Design notes on a minibinder for an AraC effector-binding domain

The target is an AraC effector-binding domain-containing protein from Capsulimonas.

Target sequence: MSIEIKIVPAMVFLVSTHEITIPEIAKIAGEVPWKMGVAAEEQSLAIDGPIQFLYDGADGTLDKIFTLRLALPLRERPAHEEDGPFVIYETPPFRCIATDYIGGMPGIQTGYQALKDKIGEQGLRPTWESREIYKHWVDYDSPENVTELQIGLD

Starting minibinder sequence: MSEEFTREEVREIVRAIRNNNFMAVQDILRRNGGKYQKKIYEFRERVLEDPRLSAMSDDELVDMLEEILR

A model of the two together, with the target as the first chain:
Amino acid sequence: MSIEIKIVPAMVFLVSTHEITIPEIAKIAGEVPWKMGVAAEEQSLAIDGPIQFLYDGADGTLDKIFTLRLALPLRERPAHEEDGPFVIYETPPFRCIATDYIGGMPGIQTGYQALKDKIGEQGLRPTWESREIYKHWVDYDSPENVTELQIGLD
Amino acid sequence: MSEEFTREEVREIVRAIRNNNFMAVQDILRRNGGKYQKKIYEFRERVLEDPRLSAMSDDELVDMLEEILR
Repeated sequence: MSIEIKIVPAMVFLVSTHEITIPEIAKIAGEVPWKMGVAAEEQSLAIDGPIQFLYDGADGTLDKIFTLRLALPLRERPAHEEDGPFVIYETPPFRCIATDYIGGMPGIQTGYQALKDKIGEQGLRPTWESREIYKHWVDYDSPENVTELQIGLD
Repeated sequence: MSEEFTREEVREIVRAIRNNNFMAVQDILRRNGGKYQKKIYEFRERVLEDPRLSAMSDDELVDMLEEILR
């Protein structure tokens, strides 16, 4: 498993923001991205990659409320922002430690453990921000899935 | 159905819709240049809203979606 420290450039997203717990993710992930896809088409937004889940404040505790942003990356900031439940969201450059996890979601903790081990080994300072980029997706438990995991670094 | 989506690709989309699998649909669409996203998202909404459509076989939904994408 290859691990890289990098700076992800500034990005523009169409986002939906949620204050939820881990068990609540499945309902949000099953409904909201479809509505975001329709909205992006209606606004003629140029989607520029796979959907990302942007986590702020998640630590794996099942009853902890954290911020989840479902984020469709855009090629550019649109000239006009439409009213509605989804907003245009710009992120600054994001220093992170990253790896591609290959496998189904039940095994995803293996990828996070590898990142955490490297953080500890190198004395890095993680933030509370992380991102999952679903580069290739077959289904929840497919061994063919490719998910990029990013943990923010100070 | 044009050469932009084969019947097997349409079947993959139908299966992904059945499984409520947005990420799989997005992955298929990105492989094919992103065309017809609105029609496919709207087709999913029709299938969810109408129990008679949701009860159809995959082949029946494939036939319907192929006609929509024509």

All structures and binding outcomes here are predictions made by computer, and none is measured.

1. Let's talk about F22M+V25I. The pair is predicted to hurt binding badly, and the model can no longer place the binder with confidence. In the starting design, F22 on the binder's second helix rests against target P33, W34, I51 and L72, and binder V25 also leans on W34. Methionine replaces a rigid ring with a flexible chain, while isoleucine adds bulk close by. Either could spoil the fit on this hydrophobic patch, and the design cannot separate them. The starting design remains the incumbent.

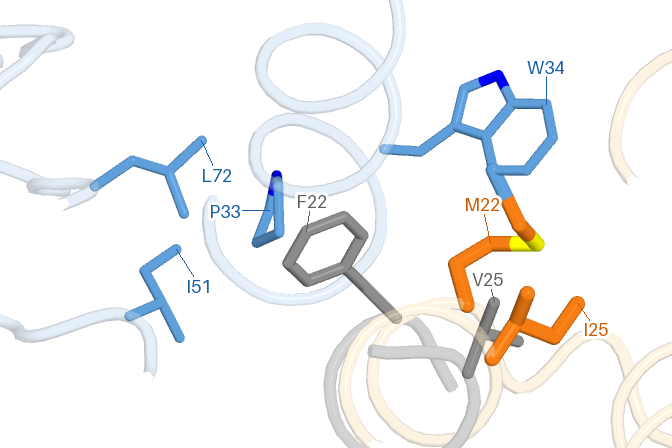
The F22M+V25I changes near target P33, W34, I51 and L72, with old side chains in gray, new ones in orange and target residues in blue. These views use one predicted model apiece and draw its polar contacts as dashes; the discussion ignores those that don't recur across predictions.

2. N20D is tried; binding to the target holds steady, per model. Binder N20, in the loop before the second helix, touches target G30 and hydrogen bonds to the G30 backbone and to W34. Aspartate still touches G30 but makes neither bond, and binder M23 loses contact with target F53. The asparagine's bonds therefore seem to contribute little on balance. The change is not kept.

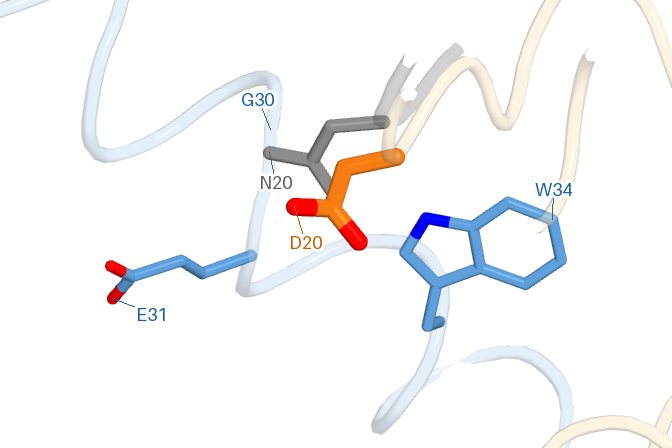
The N20D change beside target G30, E31 and W34.

3. Against the target, N20S makes for a better predicted binder. Serine also stays against target G30 and gives up the asparagine's bonds, but its hydroxyl forms a hydrogen bond to target E31. Binder R44 gains a salt bridge to that same glutamate, while binder Q37 lets go of target E41. A small, neutral hydrogen-bond donor may suit this acidic neighbor better than the longer amide or a negatively charged aspartate. This design becomes the incumbent.

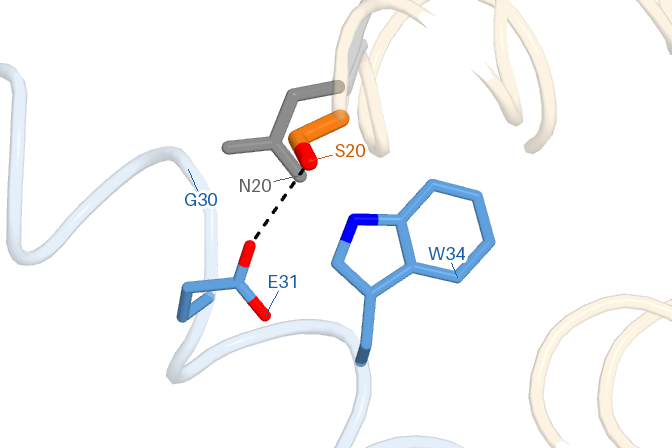
The N20S change beside target G30, E31 and W34.

4. Here S20Q+Q26K sharply lowers predicted binding and leaves no reliable model of the complex. In the incumbent, binder S20 sits against target G30 and E31, and binder Q26, on the second helix, lies on target P50 and hydrogen bonds to the backbone of G49 and I51. A glutamine amide can both donate and accept such bonds, whereas lysine only donates and brings a charge. The longer side chain at binder position 20 could also crowd the loop. Either change may be responsible, and both are dropped.

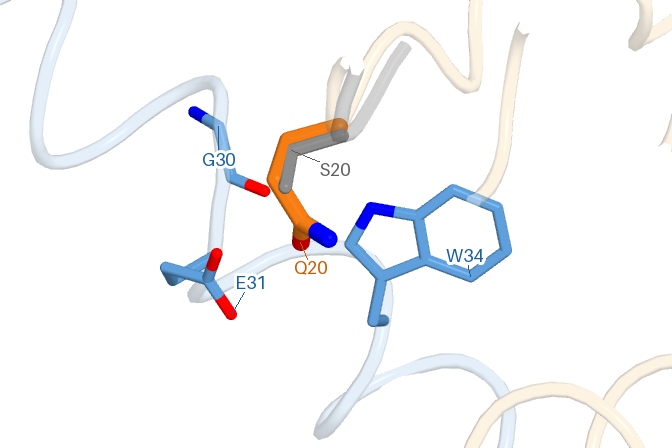
The S20Q change, with the variant laid onto the earlier design's pose, near target G30, E31 and W34.

5. Let's talk about I17Y. It makes no clear difference to predicted binding. I17, on the binder's first helix, only grazes target W34, and the larger tyrosine makes fuller contact with it. Target E41 meanwhile regains binder Q37 and loses binder Y41. The extra contact with the tryptophan brings no evident benefit, so I17 stays.

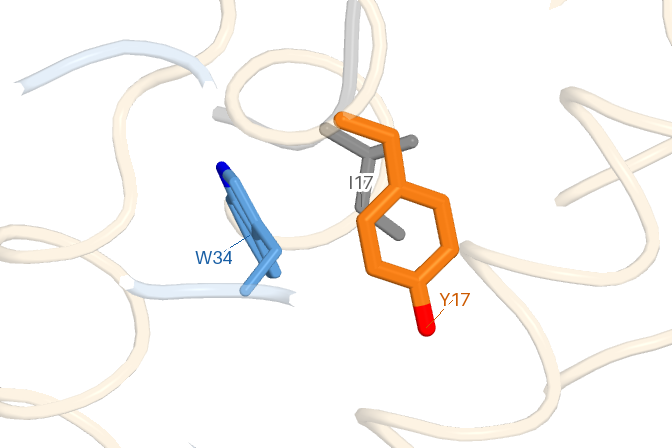
The I17Y change next to target W34.

6. N21D is tried; binding to the target rises, per model. In the binder's loop, N21 hydrogen bonds to target W137 and to the backbone of V138. Aspartate drops the V138 bond, keeps the one to W137 and settles against that tryptophan. Binder D27 gains a bond to the W137 backbone and binder Q37 touches target E41 again, although binder S20 and R44 lose their links to target E31. A carboxylate is a good hydrogen-bond acceptor, and closer engagement of the W137 loop plausibly outweighs the losses. N21D joins N20S in the incumbent.

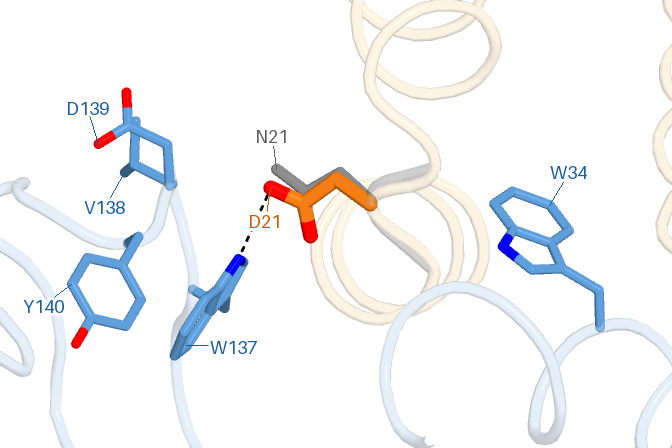
The N21D change with target W34, W137, V138, D139 and Y140.

7. Against the target, K38N makes for an essentially unchanged binder in the prediction. K38, on the binder's third helix, touches target E41, and asparagine does the same. A positive charge does not appear necessary here, even beside a glutamate. The incumbent keeps K38.

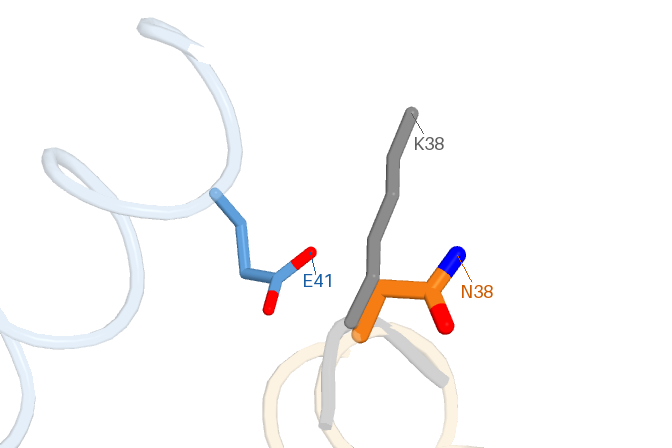
The K38N change next to target E41.

8. Here E4N+M23I raises predicted binding. Binder position 4, in a loop near the N terminus, has no lasting target contact as either residue. On the second helix, binder I23 meets target I51, Y134 and W137, just as M23 does, and elsewhere binder D27 loses its hydrogen bond to target H136. The stiffer, branched isoleucine may fit this hydrophobic patch more snugly, and removing an acid may help against an acidic target. Neither change is tested alone, so the credit stays with the pair, and both enter the incumbent.

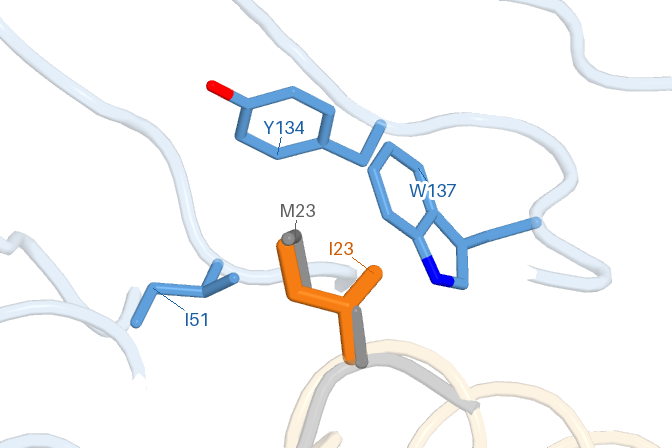
The M23I change among target I51, Y134 and W137.

9. Let's talk about Q37R. It is predicted to hurt binding severely. Q37, on the binder's third helix, rests against target E41, and so does the arginine, but no salt bridge appears despite the opposite charges. The contacts do not explain so large a loss. The longer side chain may simply be hard to accommodate, and Q37 is retained.

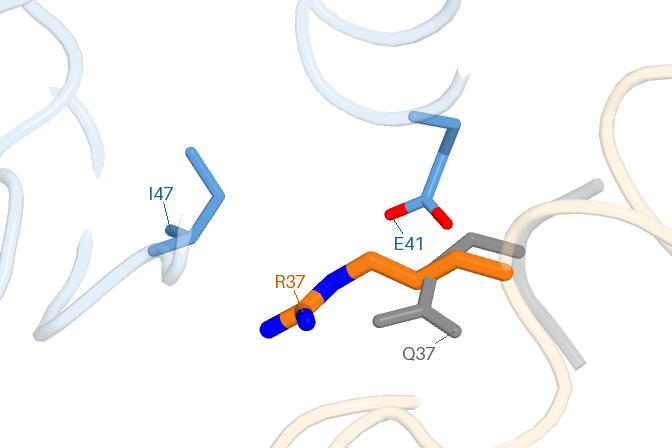
The Q37R change near target E41 and I47.

10. K38F is tried; binding to the target drops, per model. In the incumbent, binder K38 just brushes target E41, while phenylalanine lies directly against it. This stretch of target helix carries both E41 and E42, and a nonpolar ring offers their carboxylates no hydrogen bond. Since asparagine is tolerated, the likelier problem is the bulky hydrophobic group, more than the missing charge. The change is discarded.

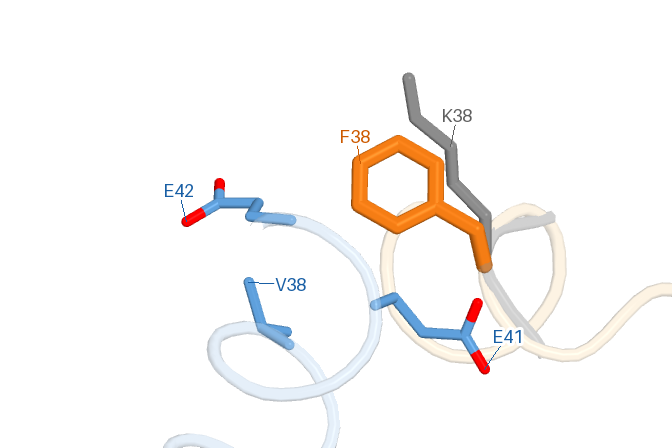
The K38F change beside target V38, E41 and E42.

11. Against the target, F22L makes for a far worse predicted binder, with no dependable placement of the two chains. Binder F22 spans target P33, W34, I51 and L72. Leucine is also hydrophobic, but it is smaller and lacks a flat aromatic face to lay against proline and tryptophan. This single change suggests that the ring anchors the interface, which is consistent with the result for F22M+V25I. F22 stays.

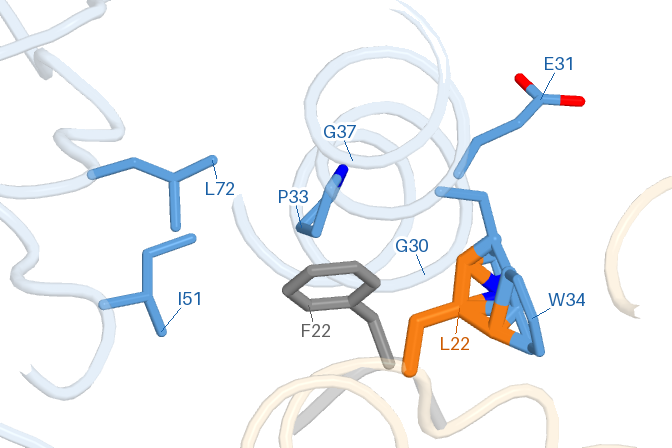
The F22L change with target P33, W34, I51, L72 and their neighbors.

12. Here E12K raises predicted binding. Neither glutamate nor lysine at this position on the binder's first helix keeps any contact with the target, yet the interface shifts. Binder A16, I17 and L29 all close in on target W34. In exchange, binder F22 leaves target L72, binder Q26 loses its bond to the target's G49 backbone, and binder R30 moves off target P50. The effect is presumably indirect, perhaps through a better overall charge match or an adjustment of the binder's helices around W34. E12K is carried into the incumbent.

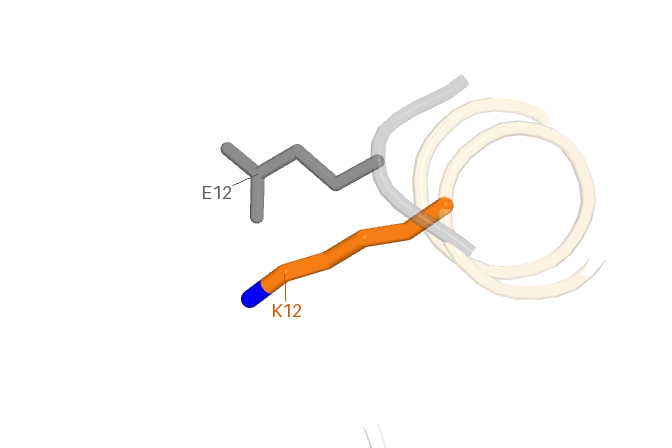
The E12K change, with no target residue close enough to be drawn.

13. Let's talk about R30F. It leaves predicted binding about where it is. R30, on the binder's second helix, lies along target I47 and G49 and hydrogen bonds to the G49 backbone. Phenylalanine gives up that bond and contacts target G37, I47 and L72, while binder K38 loses the salt bridge it has in the incumbent with target E42. Hydrophobic contact appears to make up for the polar losses and no more. R30 is kept.

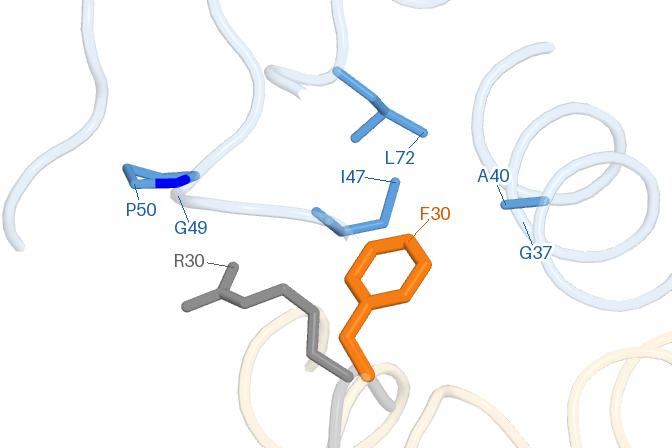
The R30F change near target G37, I47, G49 and L72.

14. A24R is tried; binding to the target drops steeply, per model. A24, on the binder's second helix, is only just in reach of target W137 and V138. Arginine presses against both and hydrogen bonds to the W137 backbone. Binder F22 picks up target I51 and L72, and binder Q26 regains its bond to target G49, but binder A16, I17 and L29 all come away from target W34. The long side chain may tip the binder off that tryptophan, at a cost its new contacts cannot repay. The incumbent keeps A24.

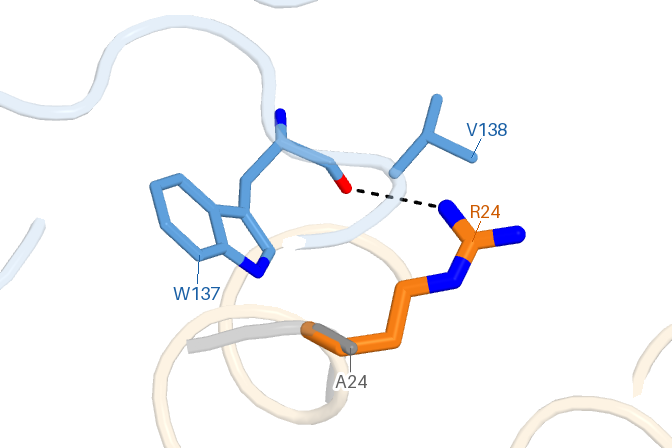
The A24R change against target W137 and V138.

15. Against the target, K38R makes for much the same binder, by prediction. Binder K38 now touches target V38, has a backbone hydrogen bond with E41 and forms a salt bridge with E42. Arginine preserves both polar interactions and loses the V38 contact. As with asparagine, one polar side chain seems able to stand in for another here. The change is not adopted.

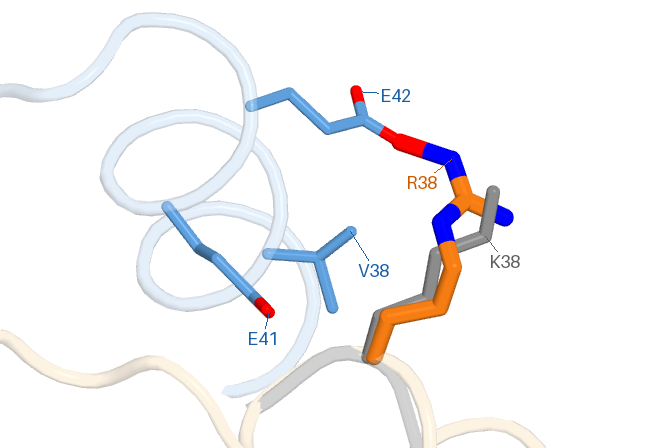
The K38R change beside target V38, E41 and E42.

16. Here I17F lowers predicted binding. Binder I17 now sits against target W34, and phenylalanine does too, but binder A16 and L29 lose their hold on it and binder R30 leaves target I47. Binder F22 regains target I51 and L72, and binder Q26 its bond to target G49, much as with A24R. Tyrosine is neutral in the earlier design, where I17 only grazes W34, so a ring may become costly once neighboring residues have closed in, though the tyrosine hydroxyl could also matter. I17 stays.

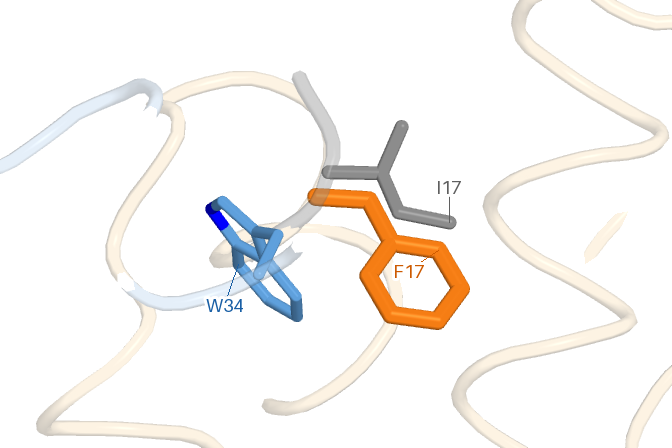
The I17F change next to target W34.

The best design overall is design 12, which carries E4N+E12K+N20S+N21D+M23I. It is predicted to bind far better than the starting design, and its interface is modelled with confidence.

Final sequence: MSENFTREEVRKIVRAIRNSDFIAVQDILRRNGGKYQKKIYEFRERVLEDPRLSAMSDDELVDMLEEILR

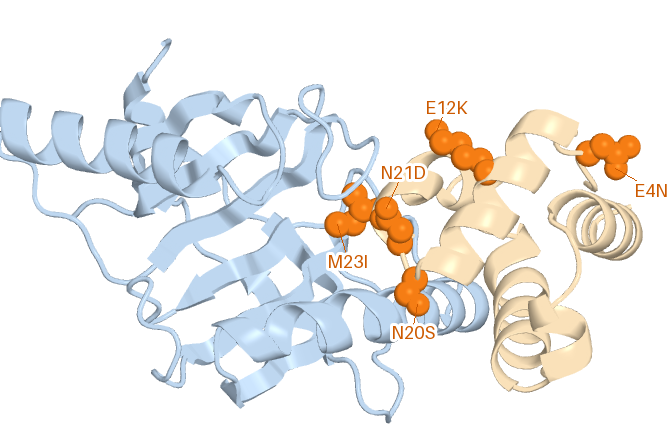
The whole final complex, with the target in pale blue, the binder in pale orange and the side chains that differ from the start as orange spheres.

The predictions favor a binder built around target W34. The aromatic F22 lies on target P33 and W34, with binder A16, I17, L29, Y41 and R44 also gathered around the tryptophan. At the target's W137 loop, they favor aspartate at binder position 21, a hydrophobic residue at 23 against target I51, Y134 and W137, and the small alanine at 24. Serine is the preferred residue at binder position 20, beside target G30. Binder Q26 bonds to the target's I51 backbone, and binder Q37 rests on target G37 and E41. Binder position 38 accepts lysine, arginine or asparagine by the target's glutamates, and position 30 takes arginine or phenylalanine. Away from the interface, lysine is favored over glutamate at binder position 12.

The predictions disfavor losing the ring at binder position 22, placing arginine at 24 or 37, and placing phenylalanine at 17 or 38. They also disfavor S20Q+Q26K as a pair. Added contacts alone are a poor guide, especially when they come with a looser hold on target W34.